# Reading an antibody interface with a DUF4160 protein, swap by swap

Our target is a DUF4160 domain-containing protein from Campylobacterales, or possibly one domain of it: MNLPTVLRVDGFRFFFFSDEHLPIHIHVEKGDGYMRVELETFKVTKKYKLSTNDEKKILALIEEHQHELMGAWHEYFNC

Our starting binder is an antibody Fv: VH: EVQLQQSGAELVKPGASVKLSCTASGFPFTVTLIHWVKQRPEQGLEWIGRINTYLGETKYDPKFQGKATITADTSSNTAYLQLSSLTSEDTAVYYCARTGLMDYWGQGTTLTVSS VL: DIVLTQSQKFMSTSVGDRVSVTCKASQNVKNRLAWYQQKPGQSPKALIYSASYRFSGVPDRFTGSGSGTDFTLTISNVQSEDLAEYFCQQDYSSPPTFGGGTKLEIK

Here is the predicted structure of the unmutated complex.
Amino acid sequence: MNLPTVLRVDGFRFFFFSDEHLPIHIHVEKGDGYMRVELETFKVTKKYKLSTNDEKKILALIEEHQHELMGAWHEYFNC
Amino acid sequence: EVQLQQSGAELVKPGASVKLSCTASGFPFTVTLIHWVKQRPEQGLEWIGRINTYLGETKYDPKFQGKATITADTSSNTAYLQLSSLTSEDTAVYYCARTGLMDYWGQGTTLTVSS
Amino acid sequence: DIVLTQSQKFMSTSVGDRVSVTCKASQNVKNRLAWYQQKPGQSPKALIYSASYRFSGVPDRFTGSGSGTDFTLTISNVQSEDLAEYFCQQDYSSPPTFGGGTKLEIK
């Protein structure tokens, strides 16, 4: 279902599912918490059991690692 | 619509300090990266540094350590670049750009350092 | 610092032609290379990220290729509005650095 971790930082796990589709997005989990974010727009498309502070921290980390995450998406999905 | 609006042109004397501004709209400023880039005709584009507005963390090219200070004010959606001890080498156009990919750039601010 | 060399400072071409702008990195940067367009009097505009992927809104006549140390921006079916300076940029290693630029003139 989901794939190996692309990035692990500050207790957050960043990963892709095996059947992703456009727009480019990243999945993030922490404990029972989960968030899905479009990598080009930073639009949060799903959020579950994450605080407002966790959400902001995830978005800040995506900004810091944006090129790495987008590069990994393209390498994995060849598109 | 994403916008980065930079402050107006500056003419300053050597030895002074200046603070340039970059005001954002159309995206969440409280969770972004803002970069500053210097452009001179013969030296090209030089990355100065960036600030992560949520974490408050900055990174600088070592060449600009002590010269440049990058700050942000999330209440006004504005990032700042302060340049100290100005010399003629600081005469340039300064751009701000957002995100880890630098996908949007401000219009630039011309700084002229002249005695 | 990683040095990016764009060996051609100036290139001249005609509308409808195909032109290639090269960028060579002093070290392996994998695919962490971007291309920017700067038209006269304007700020840079993002074209390509991760060596070969276009930003939204960029015409498909702009294509990026290469990996590691040798990279190319190819402009097919050149248009008069492509008159600009083109810069490569790496962010594999801090600090990010830019190439010296290539000015494309349209006859």

The site is a largely helical stretch of the target. The heavy chain covers target Lys56 to Met70, including the acidic pair Glu63 and Glu64, while the light chain meets target His67, Glu68, Met70, His74 and Cys79. Residues are numbered sequentially along each chain, without an antibody numbering scheme.

Every structure and outcome here is predicted rather than measured, and real binding may differ. Each mutant is built from the running best and compared with it.

## 1. Heavy-chain Thr99 to Val

We begin in CDR-H3, where heavy-chain Thr99 rests against target Glu63, and swap it for Val. This is expected to hurt badly, and no reliable pose emerges. Valine has nearly the same shape but lacks the hydroxyl, so polarity probably matters beside this acidic patch.

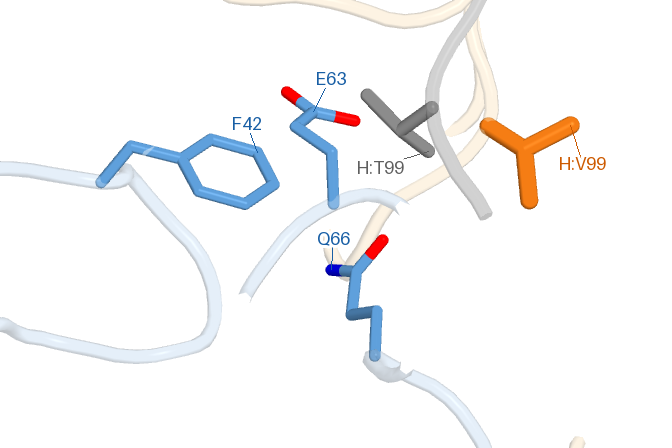
Heavy-chain Thr99 to Val is overlaid on the earlier pose near target Phe42, Glu63 and Gln66, with the old side chain gray, the new one orange and target residues blue. Only one of the repeated predictions is pictured each time, with dashes for its possible hydrogen bonds; some don't hold up in repeat predictions, and the text doesn't count them.

## 2. Heavy-chain Leu33 to Tyr

Heavy-chain Leu33, in CDR-H1, lies against target Glu63 and Glu64. With Tyr there, we expect essentially no change, so the starting design stays.

The pose shifts, however. Tyr33 meets target Phe42 and hydrogen-bonds to Glu63, and other heavy-chain residues reach target Lys43 and Val44. Meanwhile, heavy-chain Arg50 loses its salt bridge to target Glu64, and CDR-H3 loses some contact. Gains and losses seem to cancel.

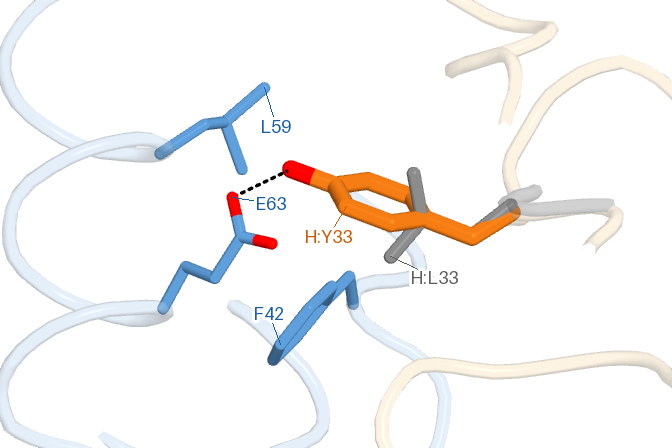
Heavy-chain Leu33 to Tyr is shown in the new pose with target Phe42, Leu59 and Glu63.

## 3. Light-chain Arg32 to Tyr

Now to CDR-L1, where light-chain Arg32 leans on target His67 and Glu68. Swapping it for Tyr is expected to hurt a great deal, leaving the placement uncertain. A rigid, neutral ring may be a poor substitute for a long, positive side chain near a glutamate.

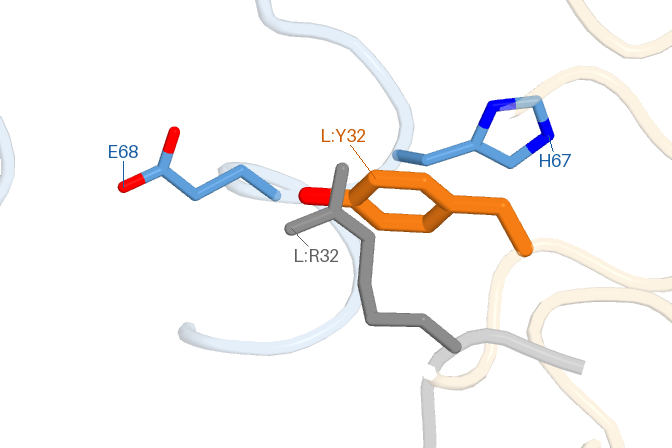
Light-chain Arg32 to Tyr appears beside target His67 and Glu68.

## 4. Heavy-chain Leu33 to Lys and Arg50 to Lys

Both residues touch target Glu64, heavy-chain Leu33 by packing and Arg50 through a salt bridge. Making both Lys is expected to hurt severely, and there is no dependable pose to inspect. Positive charge alone is apparently not enough here, though we cannot tell which swap is responsible.

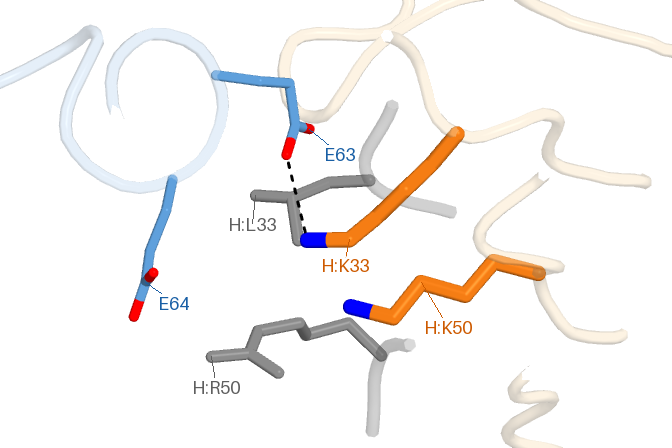
Heavy-chain Leu33 to Lys and Arg50 to Lys are drawn with target Glu63 and Glu64.

## 5. Heavy-chain Thr32 to Tyr

Heavy-chain Thr32 hydrogen-bonds to target Glu63, and Tyr would put a hydroxyl much farther out. We expect this swap to hurt heavily. The complex has no trustworthy arrangement, perhaps because the ring needs more room than this position offers.

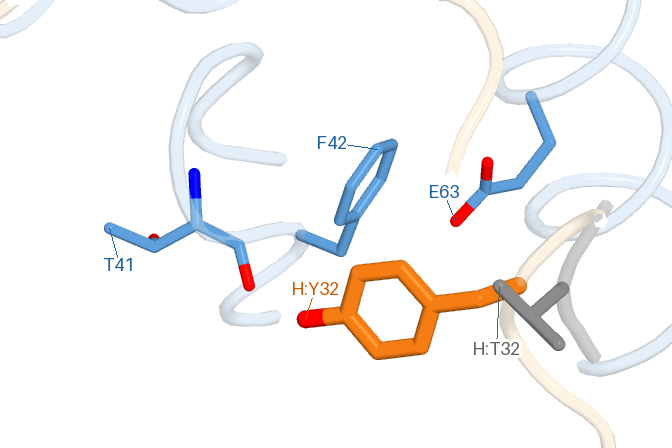
Heavy-chain Thr32 to Tyr is overlaid on the earlier pose near target Thr41, Phe42 and Glu63.

## 6. Heavy-chain Arg50 to Asn and light-chain Arg32 to Lys

Here heavy-chain Arg50, the partner of target Glu64, becomes Asn, and light-chain Arg32, beside target His67 and Glu68, becomes Lys. The pair is expected to hurt sharply and yields no convincing pose. Asn cannot form a salt bridge, and Lys lacks arginine's flat hydrogen-bonding head; either could matter.

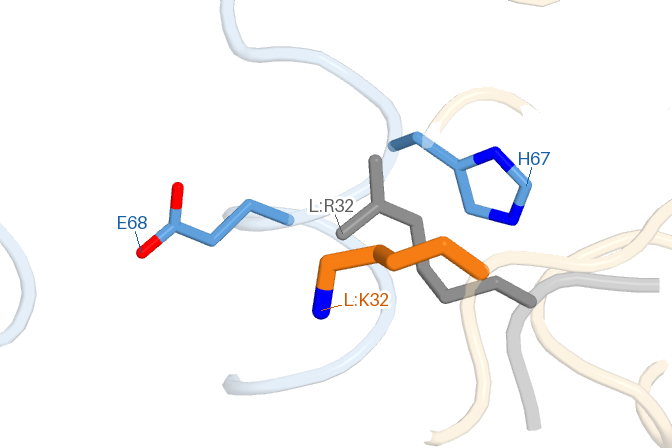
Light-chain Arg32 to Lys is shown with target His67 and Glu68.

## 7. Heavy-chain Leu33 to Val and Leu101 to Tyr

Heavy-chain Leu33, against target Glu63 and Glu64, shrinks to Val. Heavy-chain Leu101, which nestles among target Gln66, His67 and Met70 and bonds to Gln66 through its backbone, grows to Tyr.

This mutant is expected to hurt, and its pose is unresolved. Lost reach at one position or crowding at the other could explain it.

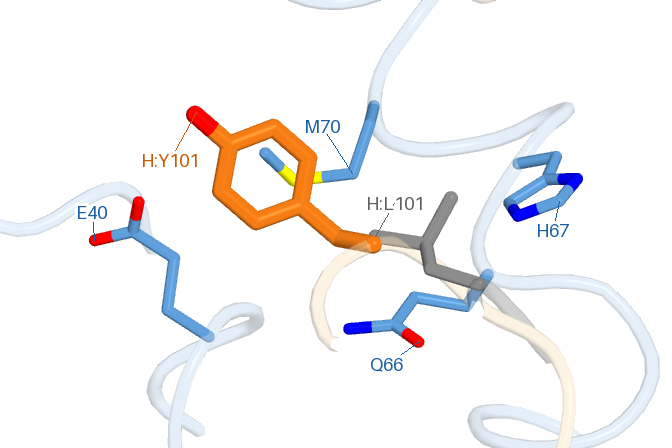
Heavy-chain Leu101 to Tyr sits among target Glu40, Gln66, His67 and Met70.

## 8. Heavy-chain Thr99 to Trp and Gly100 to Tyr

Two neighbors turn aromatic: heavy-chain Thr99, touching target Glu63, becomes Trp, and Gly100, whose backbone bonds to target Gln66, becomes Tyr. Together they are expected to hurt greatly, with no credible docking. Two large rings may overfill the space between loop and helix.

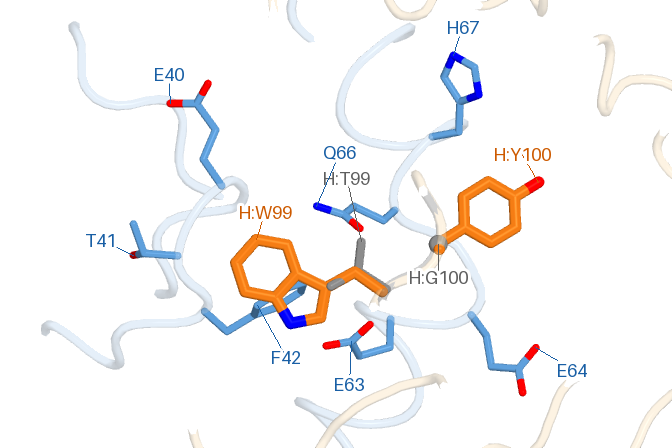
Heavy-chain Thr99 to Trp and Gly100 to Tyr are overlaid on the earlier pose near target Phe42, Glu63, Gln66 and His67.

## 9. Heavy-chain Thr32 to Tyr and light-chain Tyr49 to Leu

We revisit heavy-chain Thr32 to Tyr, beside target Glu63, and add light-chain Tyr49 to Leu. That framework tyrosine covers target Met70 and His74 and hydrogen-bonds to His74.

The combination is expected to hurt badly, without a settled pose. Since Tyr32 does that alone, we learn little about Leu49.

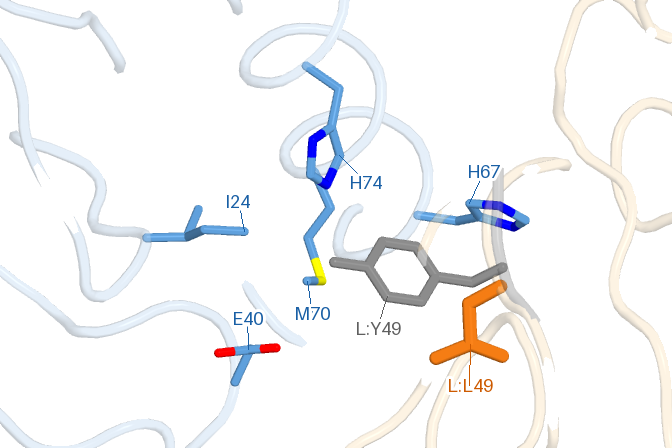
Light-chain Tyr49 to Leu is overlaid on the earlier pose near target His67, Met70 and His74.

## 10. Heavy-chain Gly100 to Lys and Asp103 to Leu

Heavy-chain Gly100, with its backbone bond to target Gln66, becomes Lys, and Asp103, which has no lasting target contact, becomes Leu. This mutant is expected to help, and it becomes the running best.

Lys100 keeps the backbone bond, while Leu103 and light-chain Phe55 now lie against target Glu40. Heavy-chain Val31 reaches target Ala60, and light-chain Arg32 hydrogen-bonds to target His67. Removing a negative charge and adding a positive one plausibly suits this acidic surface, but we cannot divide the credit.

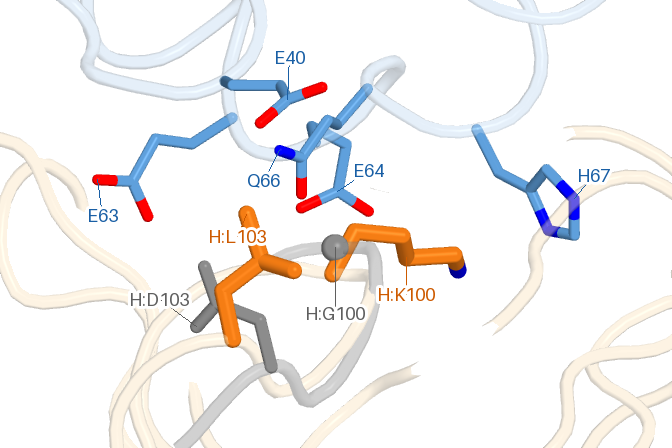
Heavy-chain Gly100 to Lys and Asp103 to Leu are drawn with target Glu40, Glu63, Glu64, Gln66 and His67.

## 11. Heavy-chain Thr32 to Tyr

On this new background, heavy-chain Thr32 still hydrogen-bonds to target Glu63, and we swap it for Tyr. Once more it is expected to hurt severely, and the placement is unreliable. The apparent lack of room persists despite the altered CDR-H3.

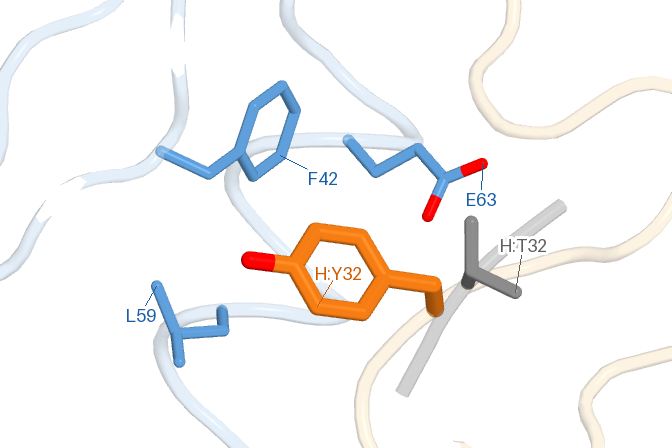
Heavy-chain Thr32 to Tyr appears near target Phe42, Leu59 and Glu63.

## 12. Heavy-chain Leu103 to Asn

Heavy-chain Leu103, resting on target Glu40, becomes Asn, similar in size but polar. We expect that to hurt.

Asn103 hydrogen-bonds to the backbone of target Glu40, but heavy-chain Leu101 loses its bond to target Gln66, and packing at target Ala60 and His67 loosens. Leucine's nonpolar surface probably seats the loop better, so removing aspartate's charge may not be its only contribution.

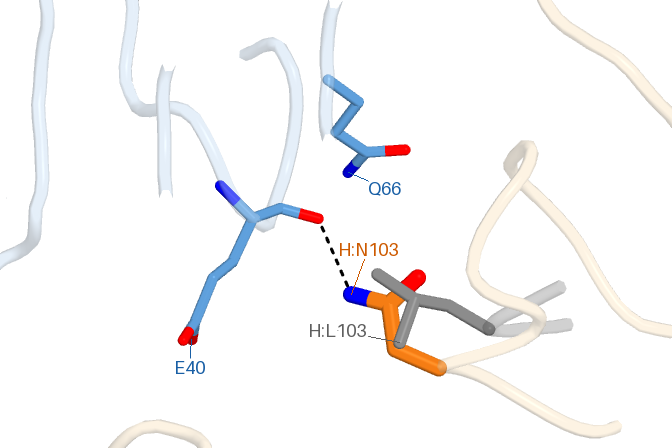
Heavy-chain Leu103 to Asn is shown with target Glu40 and Gln66.

## 13. Light-chain Asn31 to Lys and Ser52 to Ala

At the rim, light-chain Asn31, which only grazes target His67 and Glu75, becomes Lys. Light-chain Ser52, with no regular target contact, becomes Ala. The pair is expected to help, and both swaps join the running best.

Lys31 just brushes target His67, and Ala52 makes no consistent contact, so the contacts do not explain the gain. Longer-range attraction to the acidic target is one possibility.

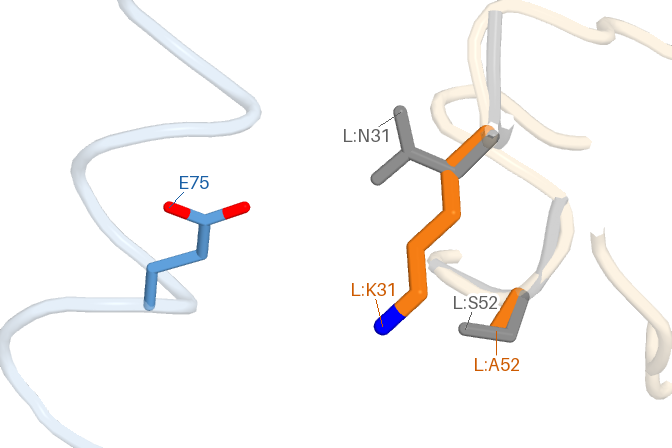
Light-chain Asn31 to Lys and Ser52 to Ala are drawn with target Glu75.

## 14. Heavy-chain Lys100 to Arg and light-chain Tyr49 to Phe

Heavy-chain Lys100, backbone-bonded to target Gln66, becomes Arg. Light-chain Tyr49, against target Met70 and His74, becomes Phe. These swaps are expected to hurt.

Arg100 adds contacts with target Glu63, Glu64 and His67, and Phe49 keeps its packing but cannot hydrogen-bond to His74. Two salt bridges of the running best also vanish: heavy-chain Arg50 to target Glu64, and heavy-chain Arg98 to target Glu63. Those losses may outweigh the additions, though neither swap is tested alone.

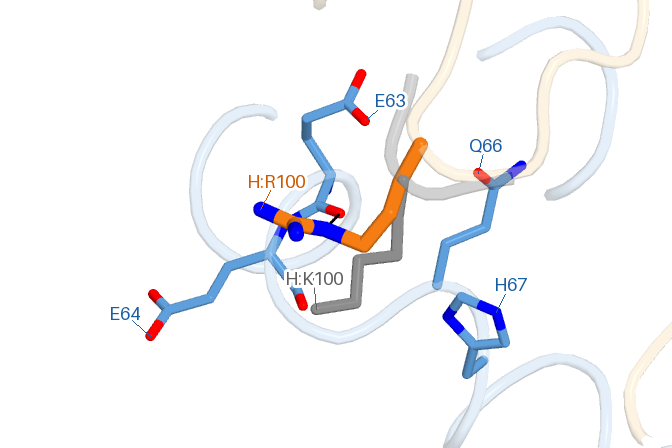
Heavy-chain Lys100 to Arg appears with target Glu63, Glu64, Gln66 and His67.

## 15. Heavy-chain Leu33 to His and Arg50 to Lys

Heavy-chain Leu33, now backbone-bonded to target Glu63 and lying against Glu64, becomes His. Heavy-chain Arg50, salt-bridged to that same Glu64, becomes Lys. This is expected to hurt a great deal.

His33 adds a hydrogen bond to target Glu63, but Lys50 has no stable partner. The heavy-chain Arg98 bridge goes too, and Lys100 trades its bond to target Gln66 for bonds to Glu63 and Glu64. Lysine may lack arginine's reach, although His33 could share the blame.

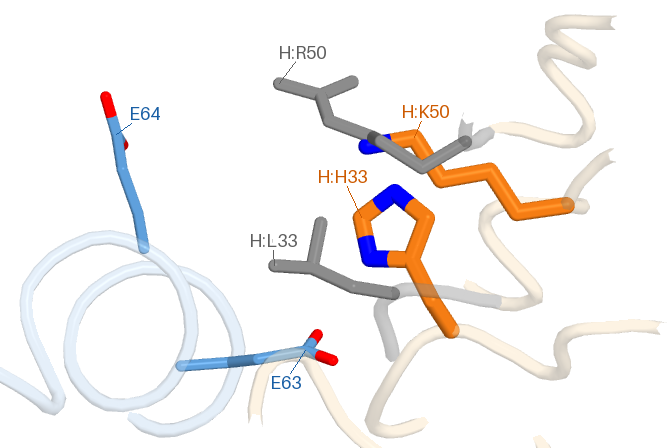
Heavy-chain Leu33 to His and Arg50 to Lys are shown beside target Glu63 and Glu64.

## 16. Heavy-chain Tyr54 to Gly and light-chain Phe55 to His

Heavy-chain Tyr54, spread across target Lys56, Lys57 and Ala60, becomes Gly. Light-chain Phe55, against target Glu40, becomes His. We expect the pair to hurt heavily.

His55 keeps its packing and adds a hydrogen bond to target Glu40, but Gly54 loses hold of the target. The heavy-chain Arg50 and Arg98 bridges disappear, as does light-chain Ser50's backbone bond to target His67. The tyrosine may brace this end of the interface, though its role is not isolated.

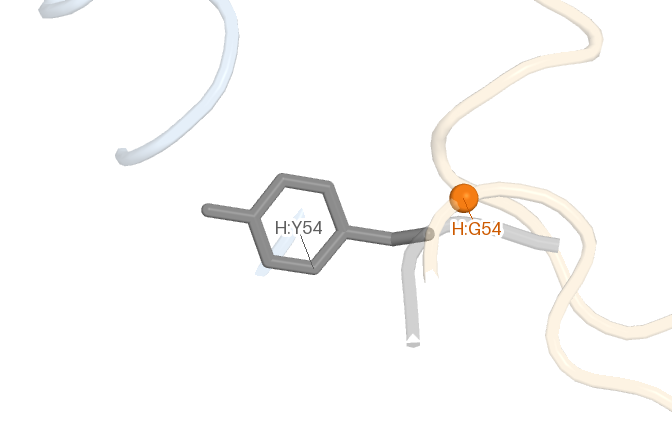
Heavy-chain Tyr54 to Gly is shown in the new pose, with no target residue close enough to draw.

## 17. Heavy-chain Thr32 to Ser

Heavy-chain Thr32, hydrogen-bonded to target Glu63, sheds a methyl group to become Ser. The swap is expected to help, and we carry it forward.

Ser32 makes only glancing contact with target Glu63, while heavy-chain Arg98 now packs against that glutamate besides bridging to it. A smaller residue probably lets Arg98 settle in, which also fits the results with bulky Tyr.

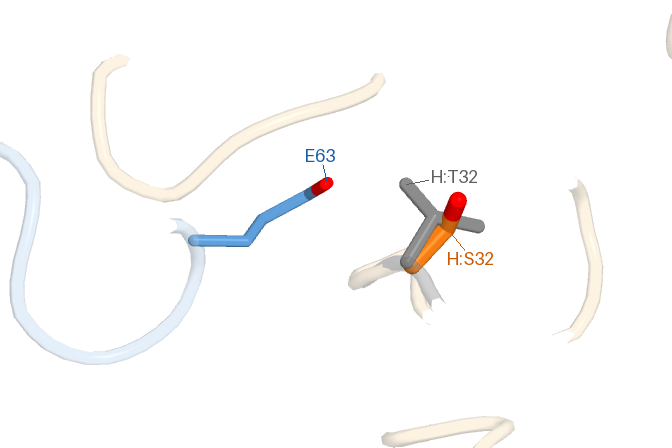
Heavy-chain Thr32 to Ser is drawn beside target Glu63.

## What this target wants from a binder

The best design overall is this one: VH: EVQLQQSGAELVKPGASVKLSCTASGFPFTVSLIHWVKQRPEQGLEWIGRINTYLGETKYDPKFQGKATITADTSSNTAYLQLSSLTSEDTAVYYCARTKLMLYWGQGTTLTVSS VL: DIVLTQSQKFMSTSVGDRVSVTCKASQNVKKRLAWYQQKPGQSPKALIYSAAYRFSGVPDRFTGSGSGTDFTLTISNVQSEDLAEYFCQQDYSSPPTFGGGTKLEIK

It carries heavy-chain Thr32 to Ser, Gly100 to Lys and Asp103 to Leu, plus light-chain Asn31 to Lys and Ser52 to Ala. It is predicted to be far better than the start, with a confidently modelled interface.

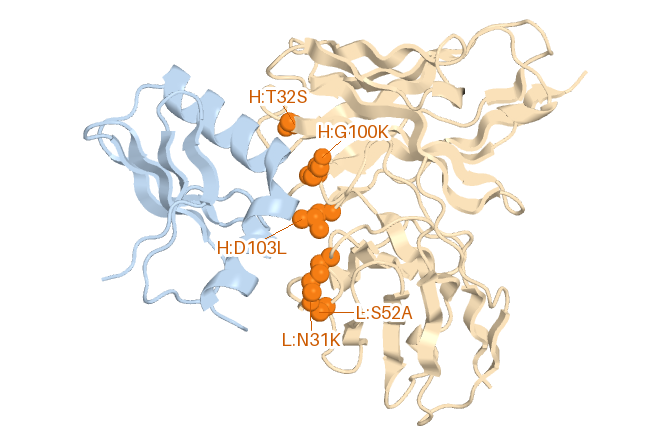
The final complex has the target in pale blue, the binder in pale orange and the changed side chains as orange spheres.

The predictions favor meeting target Glu63 and Glu64 with heavy-chain Arg98 and Arg50, supported by a small residue at heavy-chain 32 and threonine's hydroxyl at 99. In the final model, that threonine hydrogen-bonds to target Gln66, as do the backbones of heavy-chain Lys100 and Leu101. Target His67 takes hydrogen bonds from light-chain Arg32, Ser50 and Asp91.

Around this polar center, the predictions favor packing: heavy-chain Tyr54 over target Lys56, Lys57 and Ala60, light-chain Tyr49 over target Met70 and His74, and nonpolar heavy-chain Leu103 against target Glu40. The evidence for both tyrosines, Lys100 and Arg50 comes from paired swaps, so it is less certain.

The clearest things to avoid are Tyr at position 32 of either chain, Val at heavy-chain 99 and Asn at heavy-chain 103. Above all, the predictions favor keeping the network together: several mutants gain a hydrogen bond, lose established contacts elsewhere, and are expected to hurt.